# Side-chain edits in a nanobody against a Bifidobacterium DUF2442 domain-containing protein

The site on this Bifidobacterium DUF2442 domain-containing protein posed a mixed chemical problem. Aromatic side chains lay among carboxylates, hydroxyls and exposed backbone, so a binder had to cover nonpolar surface while leaving polar groups with suitable partners. All structures and outcomes below reflect a prediction model's view of the interface, and none was measured in a laboratory.

Target sequence: MIEINGIMYASNPTPEIKVTAARTTGDHILLVTFSTGETRLVDATEWYDSPAFRPLQDEDVFENFEIDHGVLTWENGDVDISPTYLYDHSYEYSTIR

Starting nanobody (VHH): QVQLQESGGGLVQPGGSLRLSCAASGFPFSRSEMGWVRQAPGEGREWVSAINPYGKRTYYADSVKGRFTIARDNVKNTLYLLMDSLKSDDTAVYYCARVSLIYAGNKFEFDYWGQGTQVTVSS

Structure prediction before any mutation:
């Protein structure tokens, strides 16, 4: 960890995060399990201002996802999201088994 | 409303250093990914660097890796870019930008930019 003028700079980035499992409870919500071992709640509606994600407003499109080499994808891989970004914007899920 | 104000640009000789600052307001800065984008004369915009909300994840374009350092101060709502070993190819307007989404392969979508600050590297 490096500090410059009182500002903390990371000297070594954290390891790459991957998605290991995902399921939906409906209503554009995903429960995503990450390579950290955590299962976290993801609200896909937060993405819909981005043009690439507008098709996912259709529930059939939203639910038809795949995990491709640790990356959550839709539309046969045409739409994806960074696993690290996904993790950083996820919420704690209190009913995790 | 989102406001981003860059400062710290200027004229510098090759091999020199600059520190850019960006004052942010109108959004929850401490919960937002932020980055720097640059535009050289007659060229399109090129992402330079990005940083996650907590400051532990940093991203650099290959052209600046090892020379530039991104940082943030979430108390002061300020983003920084420390530029070392500057080259003539680094001459551009540099914009502070807010990330709206990150696609796989570290592809950044930005939704707001500031007015920019000019960096000129010449002998």
């Amino acid at each position: 960890m490096i500090e410059i003028n009182g500002i903390m700079y990371a000297s070594n980035p954290t390891p790459e995060i991957k998605v290991t499992a995902a399921r939906t409870t409906g209503d554009h919500i995903l429960l995503v399990t990450f390579s950290t071992g955590e299962t976290r709640l993801v609200d896909a509606t937060e993405w819909y201002d981005s043009p690439a994600f507008r098709p996912l407003q259709d529930e059939d499109v939203f639910e038809n996802f795949e995990i491709d080499h640790g990356v959550l994808t839709w539309e046969n891989g045409d739409v994806d999201i960074s696993p690290t970004y996904l993790y950083d914007h996820s919420y704690e899920y209190s009913t995790i088994r | 409303q989102v406001q981003l104000q860059e400062s710290g640009g200027g004229l510098v000789q090759p091999g020199g250093s600059l520190r850019l600052s960006c004052a942010a307001s109108g959004f929850p800065f401490s919960r937002s990914e932020m980055g720097w984008v640059r535009q050289a004369p007659g060229e399109g915009r090129e992402w330079v660097s990005a940083i996650n909300p907590y400051g532990k994840r940093t991203y650099y374009a290959d052209s600046v890796k090892g020379r530039f350092t991104i940082a943030r101060d979430n108390v002061k709502n300020t983003l920084y870019l420390l530029m070392d070993s500057l080259k003539s190819d680094d001459t551009a307007v540099y914009y502070c930008a807010r990330v709206s989404l990150i696609y796989a392969g570290n592809k950044f979508e930005f939704d707001y930019w500031g007015q920019g600050t000019q960096v000129t590297v010449s002998s």

Residues were numbered sequentially along each chain, without an antibody numbering scheme. At the start, the nanobody's CDR3 loop lay against target Trp47, Phe53 and Tyr85, while CDR1 and CDR2 met the helical stretch from Thr84 to His89. The framework touched target Ile7 and Tyr9. Each variant was made from, and compared with, the best design up to that point, called the parent.

(1) I102V shortened a CDR3 residue that lay against target Ser82 and Tyr85 and shared a backbone-to-backbone hydrogen bond with Ser82. Predicted binding was stronger, and the variant became the parent. Valine kept the same contacts, so they did not explain the gain, although the smaller side chain may have fitted a tight space more easily.

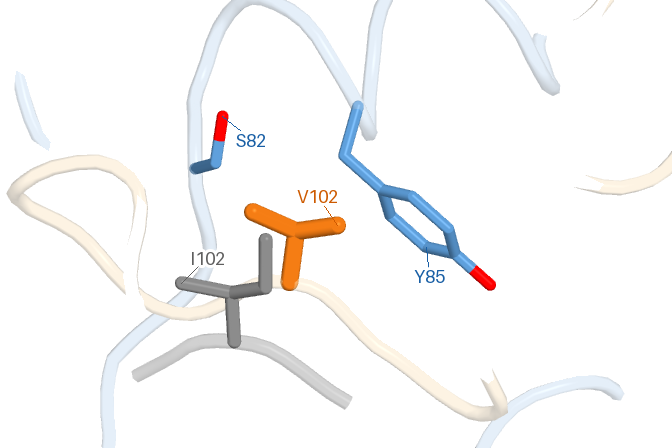
I102V beside target Ser82 and Tyr85, with the old side chain in gray, the new one in orange and target residues in blue. In every panel, a dashed line is a polar contact in that particular model; only those that persist from model to model count as bonds in the text.

(2) R31K replaced a CDR1 arginine that only grazed target His89. Computed binding went down, and the edit was dropped. Lysine preserved both the charge and the marginal contact, leaving no evident cause for the loss.

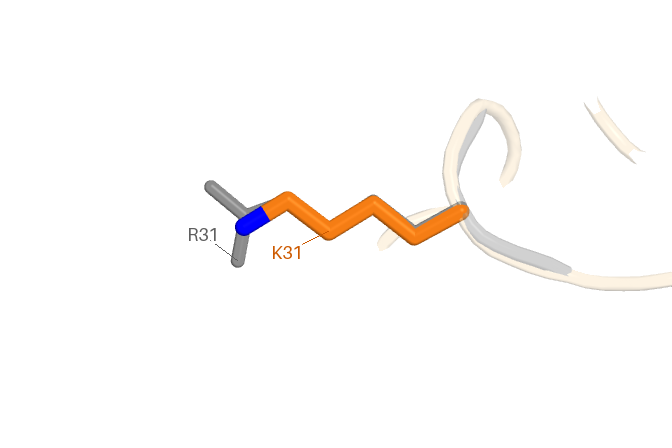
R31K, with the old binder laid onto the new pose and no target residue near enough to draw.

(3) K56D reversed the charge of a CDR2 residue that had no consistent contact with the target. The edit was predicted to be advantageous and was carried forward. Aspartate found no lasting partner either. Because the target is rich in acidic residues, removing a positive charge may have helped through some indirect effect on the loop's placement, but the contacts did not reveal a mechanism.

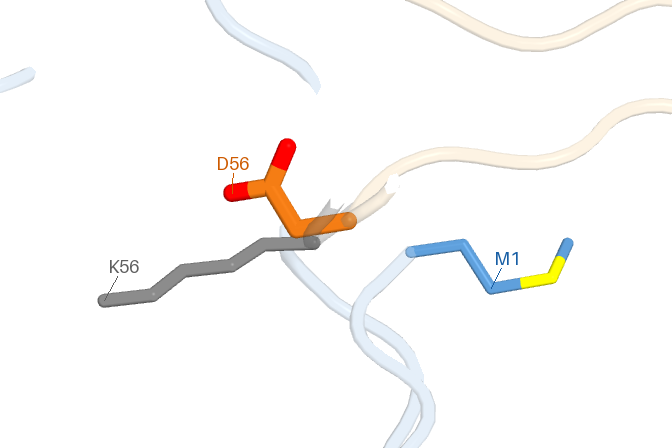
K56D, shown with target Met1.

(4) Y103K replaced a CDR3 tyrosine that hydrogen-bonded to target Ser50 and rested on Ala52 and Phe53. Predicted affinity was lower, and the parent was retained. The binder shifted, and lysine only brushed target Asp78, Asp80, Ile81 and Ser82. Proximity to carboxylates apparently did not compensate for losing the ring and its hydroxyl.

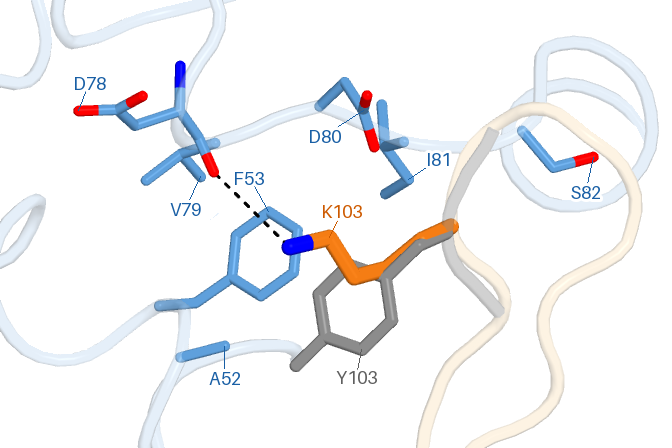
Y103K among target Ala52, Phe53 and Asp78 through Ser82.

(5) Y103G removed the same side chain from its place against target Ser50, Ala52 and Phe53. Predicted binding was far weaker, so tyrosine stayed. Glycine made only glancing contact with target Asp80, Ile81 and Ser82. It probably fared worse than lysine because it offered no side-chain surface and also loosened the loop.

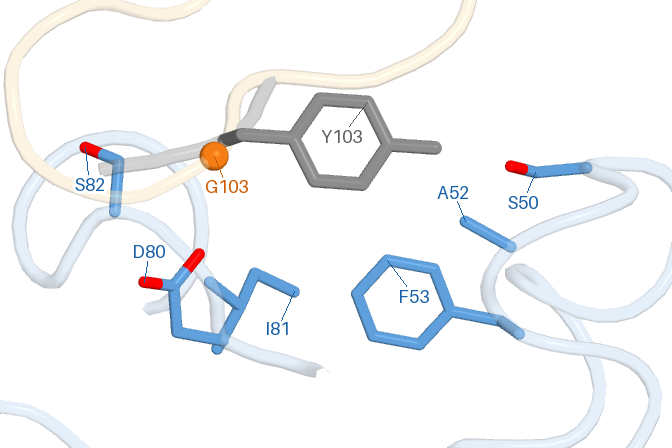
Y103G with target Ser50, Ala52, Phe53 and Asp80 through Ser82.

(6) A104M enlarged a CDR3 alanine that touched target Val71 and Asp80 and hydrogen-bonded to Asp80 through its own backbone. Computed binding was essentially unchanged, and the edit was not adopted. Methionine kept these interactions in a shifted pose, suggesting that there was room for a longer side chain but little to gain from it.

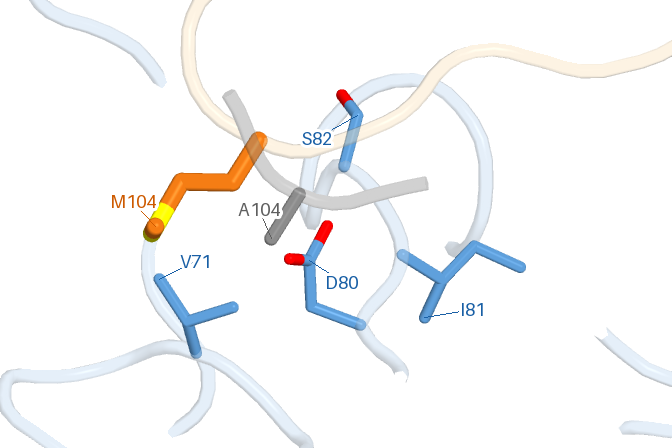
A104M beside target Val71, Asp80, Ile81 and Ser82.

(7) D56S neutralized the CDR2 aspartate, which still lacked a stable target partner. The edit was predicted to be tolerated, without enough effect to displace the parent. Serine skimmed target Ala10, Asn12 and Thr14, and binder Tyr54 gained a hydrogen bond to the backbone of target Asp88. The earlier benefit of K56D therefore seemed to come more from losing lysine than from gaining a negative charge.

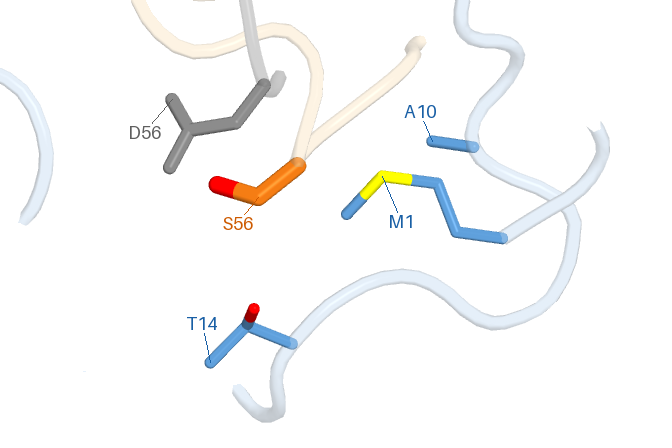
D56S with target Met1, Ala10 and Thr14.

(8) E33A truncated a CDR1 glutamate that lay against target Tyr85 and His89, hydrogen-bonded to His89 and sat near the similarly charged Asp88. The predicted effect was strongly negative, and the edit was discarded. The variant could not be placed on the target with confidence. The glutamate's packing and hydrogen bond probably outweighed any repulsion from target Asp88.

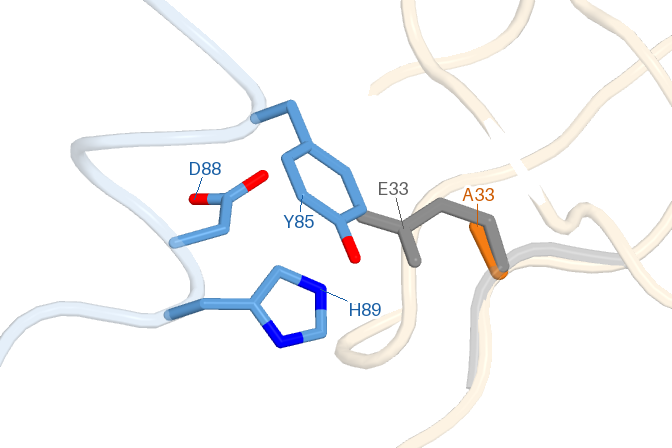
E33A laid onto the parent's pose, with target Tyr85, Asp88 and His89.

(9) V102I restored isoleucine in CDR3, where valine contacted target Ser82 and Tyr85 and paired its backbone with that of Ser82. Predicted affinity was lower, and valine was kept. The contacts persisted but the pose moved, which agreed with variant 1 in suggesting that the extra carbon was awkward to accommodate.

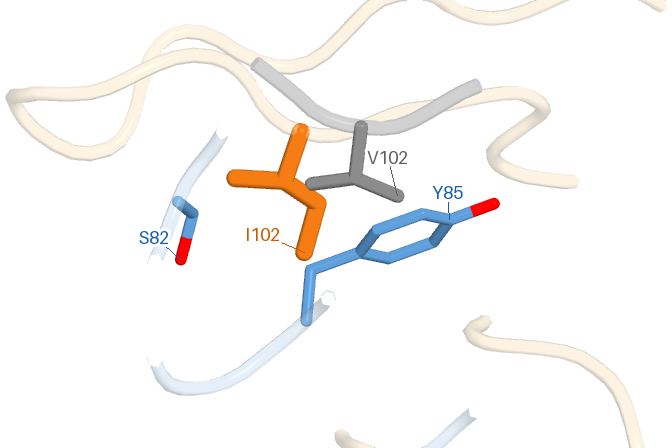
V102I beside target Ser82 and Tyr85.

(10) R57Y exchanged a CDR2 arginine, which in this parent leaned on target Thr84, for an aromatic residue. Predicted binding stayed about level, and the parent stood. In a shifted pose, tyrosine touched target Glu16 as well as Thr84. A positive charge thus appeared dispensable here.

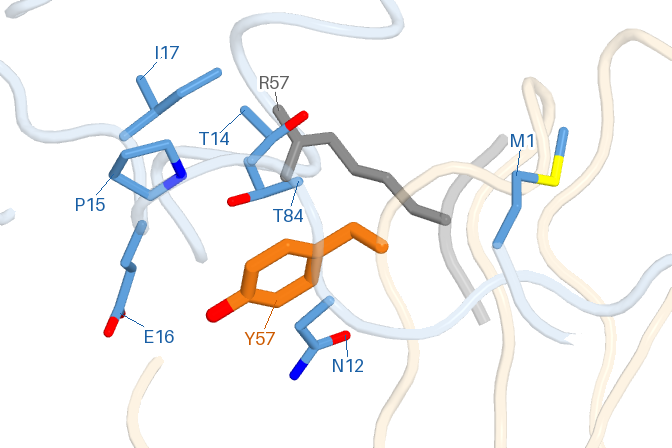
R57Y with target Thr14 through Ile17 and Thr84.

(11) V102T substituted a hydroxyl for a methyl group of the CDR3 valine seated against target Ser82 and Tyr85. Computed binding went down sharply, and the variant was set aside. No reliable pose emerged. Since threonine and valine are nearly the same shape, the likely cause was the cost of burying a polar group against the target's aromatic ring.

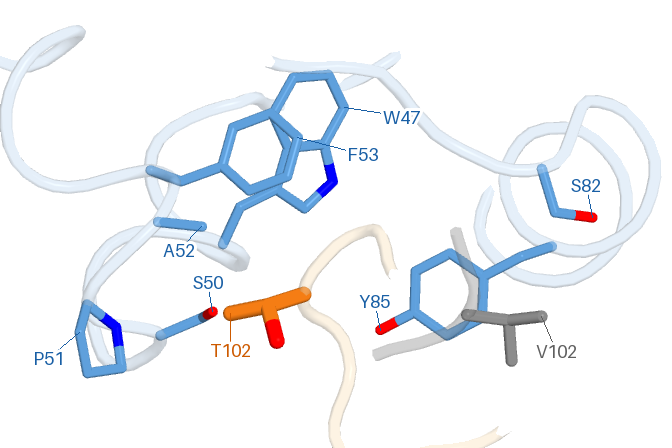
V102T laid onto the parent's pose, with target residues including Trp47, Phe53, Ser82 and Tyr85.

(12) E109L replaced a CDR3 glutamate that hydrogen-bonded to target Ser50. The predicted effect was neutral, and glutamate remained. Leucine made only slight contact with that serine, the pose shifted, and binder Arg57 gained contact with target Ile17. Either the hydrogen bond contributed little or the new contact offset its loss.

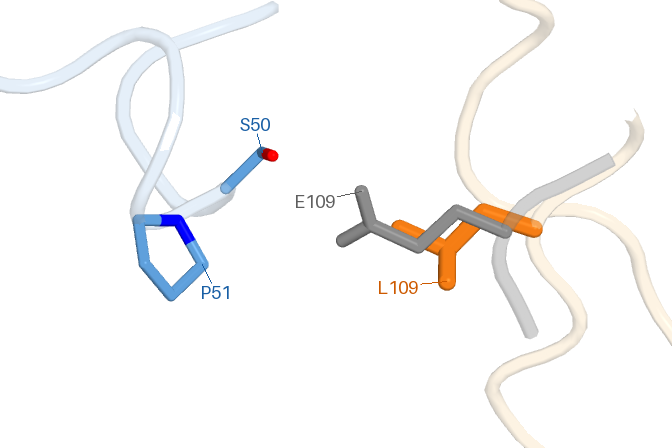
E109L near target Ser50 and Pro51.

(13) L101M altered the CDR3 leucine nestled among target Trp47, Phe53, Ile81 and Tyr85. Predicted affinity was higher, and this variant became the parent. Methionine met the same residues, while binder Arg57 gained contact with target Ile17 and binder Ser100 lost its backbone hydrogen bond to target Tyr85. A flexible chain with a polarizable sulfur may have suited the aromatic cluster better than branched leucine did.

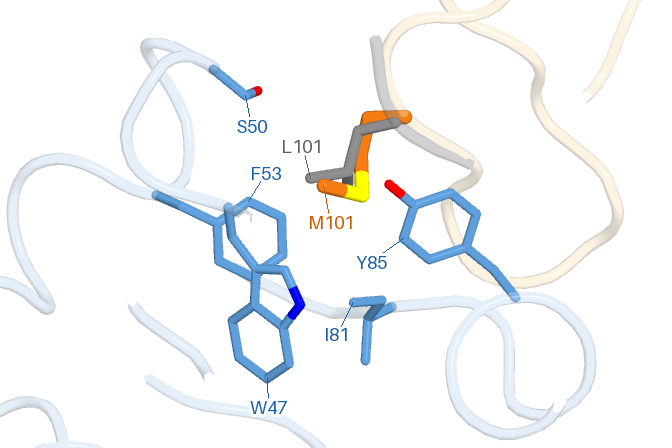
L101M among target Trp47, Ser50, Phe53, Ile81 and Tyr85.

(14) R57Y was made again in the new parent, where the CDR2 arginine hydrogen-bonded to the backbone of target Thr14 and Pro15 and lay along Thr14, Ile17 and Thr84. Computed binding scarcely moved, and arginine was retained. Tyrosine preserved the packing and the bond to target Pro15, and binder Ser100 regained its backbone bond to target Tyr85. A large, flat side chain able to donate a hydrogen bond seemed to be an adequate substitute.

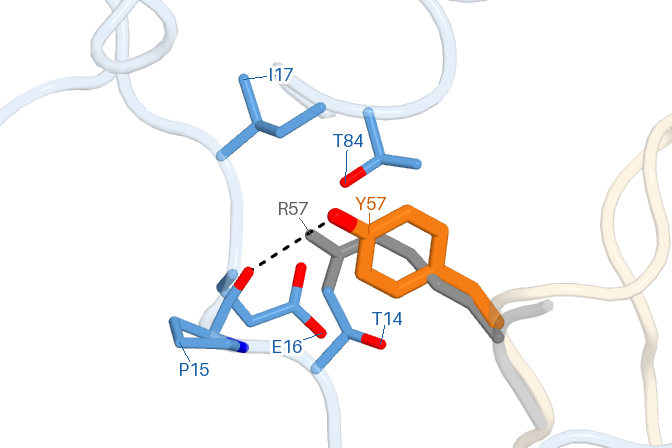
R57Y beside target Thr14, Pro15, Glu16, Ile17 and Thr84.

(15) E33Y put an aromatic ring in place of the CDR1 glutamate that touched target Tyr85 and hydrogen-bonded to His89. The edit was predicted to be severely damaging and was not kept. The binder moved, with the tyrosine bonding to the backbone of target Phe65, and binder Arg57 lost its hold on target Thr14 and Ile17. Taken with E33A, this suggested that the original pose depended on glutamate's particular size and polar tip.

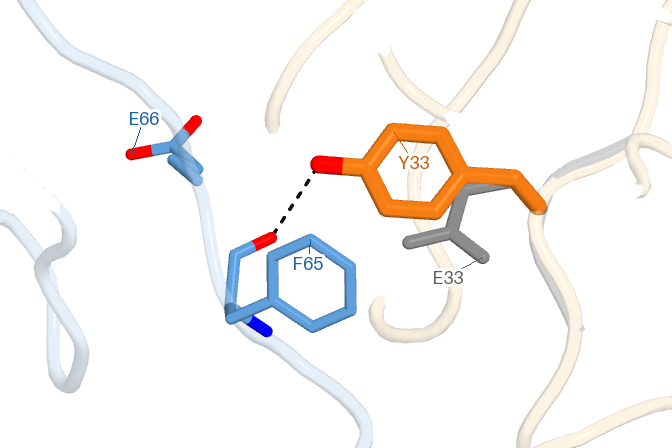
E33Y with target Phe65 and Glu66, the old binder laid onto the new pose.

(16) D56R reversed the charge of the CDR2 aspartate, which by now touched target Met1 and hydrogen-bonded through its backbone to Thr14. Predicted binding was much weaker, and aspartate stayed. In the altered pose, arginine had no persistent partner. Binder Arg57 lost its bond to the backbone of target Thr14, although binder Tyr54 gained one to that of Asp88. As with lysine, a long cationic side chain may have unsettled the neighboring arginine.

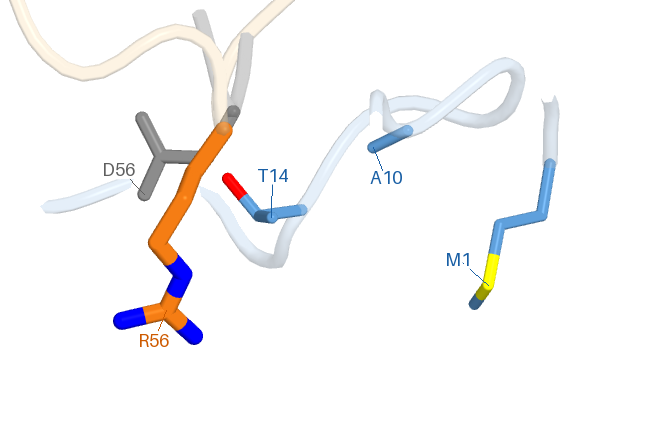
D56R with target Met1, Ala10 and Thr14.

(17) M101S placed a small polar residue where the CDR3 methionine contacted target Trp47, Phe53, Ile81 and Tyr85. Predicted affinity was far lower, and methionine was retained. Serine gave up those contacts and hydrogen-bonded to target Ser50, which lost its bond to binder Tyr103. Leaving the hydrophobic cluster unfilled was probably the main cost.

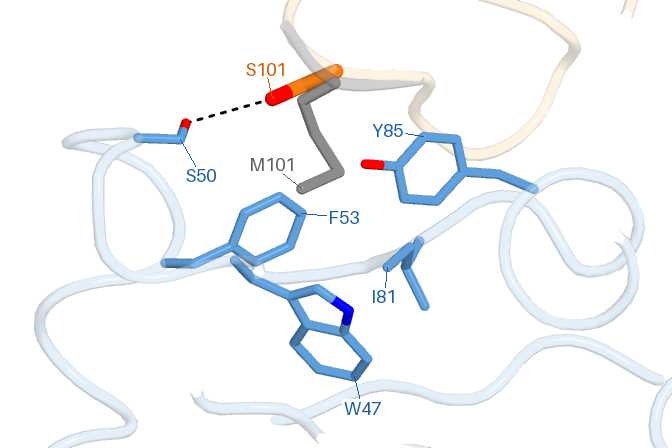
M101S among target Trp47, Ser50, Phe53, Ile81 and Tyr85.

(18) R57K conserved the charge of the CDR2 arginine that bonded to the backbone of target Thr14 and Pro15 and rested on Thr14, Ile17 and Thr84. Computed binding went down steeply, and the parent was kept. The binder was repositioned, with lysine touching target Glu66 and hydrogen-bonding to Asn76. Given that tyrosine was tolerated, arginine's flat, hydrogen-bonding end probably mattered more than its charge.

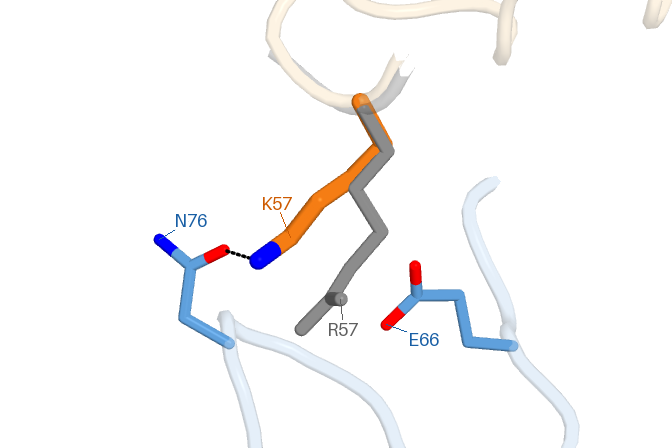
R57K with target Glu66 and Asn76, the old binder laid onto the new pose.

The best design overall was variant 13, which carried K56D, L101M and I102V. Its predicted binding was far stronger than that of the starting nanobody, and its interface was modelled with confidence.

Final sequence: QVQLQESGGGLVQPGGSLRLSCAASGFPFSRSEMGWVRQAPGEGREWVSAINPYGDRTYYADSVKGRFTIARDNVKNTLYLLMDSLKSDDTAVYYCARVSMVYAGNKFEFDYWGQGTQVTVSS

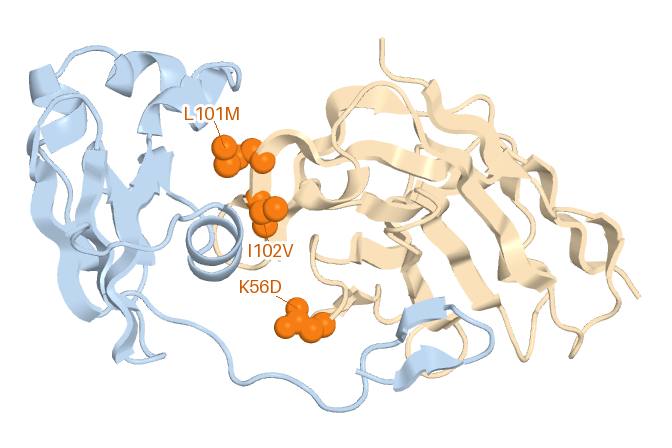
The final complex, with the target in pale blue, the binder in pale orange and side chains that differ from the start as orange spheres.

The predictions favored a binder whose CDR3 closely matched the target's aromatic patch. Binder position 101 needed a sizeable nonpolar side chain against target Trp47, Phe53, Ile81 and Tyr85, with methionine preferred to leucine. Position 102 did best with valine, compact and nonpolar, its backbone paired with target Ser82. Position 103 favored tyrosine, which covered target Ala52 and Phe53 and bonded to Ser50. Binder positions 104 and 109 accepted the edits tried.

Outside CDR3, the predictions favored glutamate at binder position 33, facing target Tyr85 and His89, and arginine or tyrosine at position 57, along the target loop from Thr14 to Ile17. Aspartate or serine suited binder position 56. The choices to avoid in the binder were small polar residues at 101 or 102, loss of the ring at 103, alanine or tyrosine at 33, a positive charge at 56, and lysine in place of arginine at 31 or 57.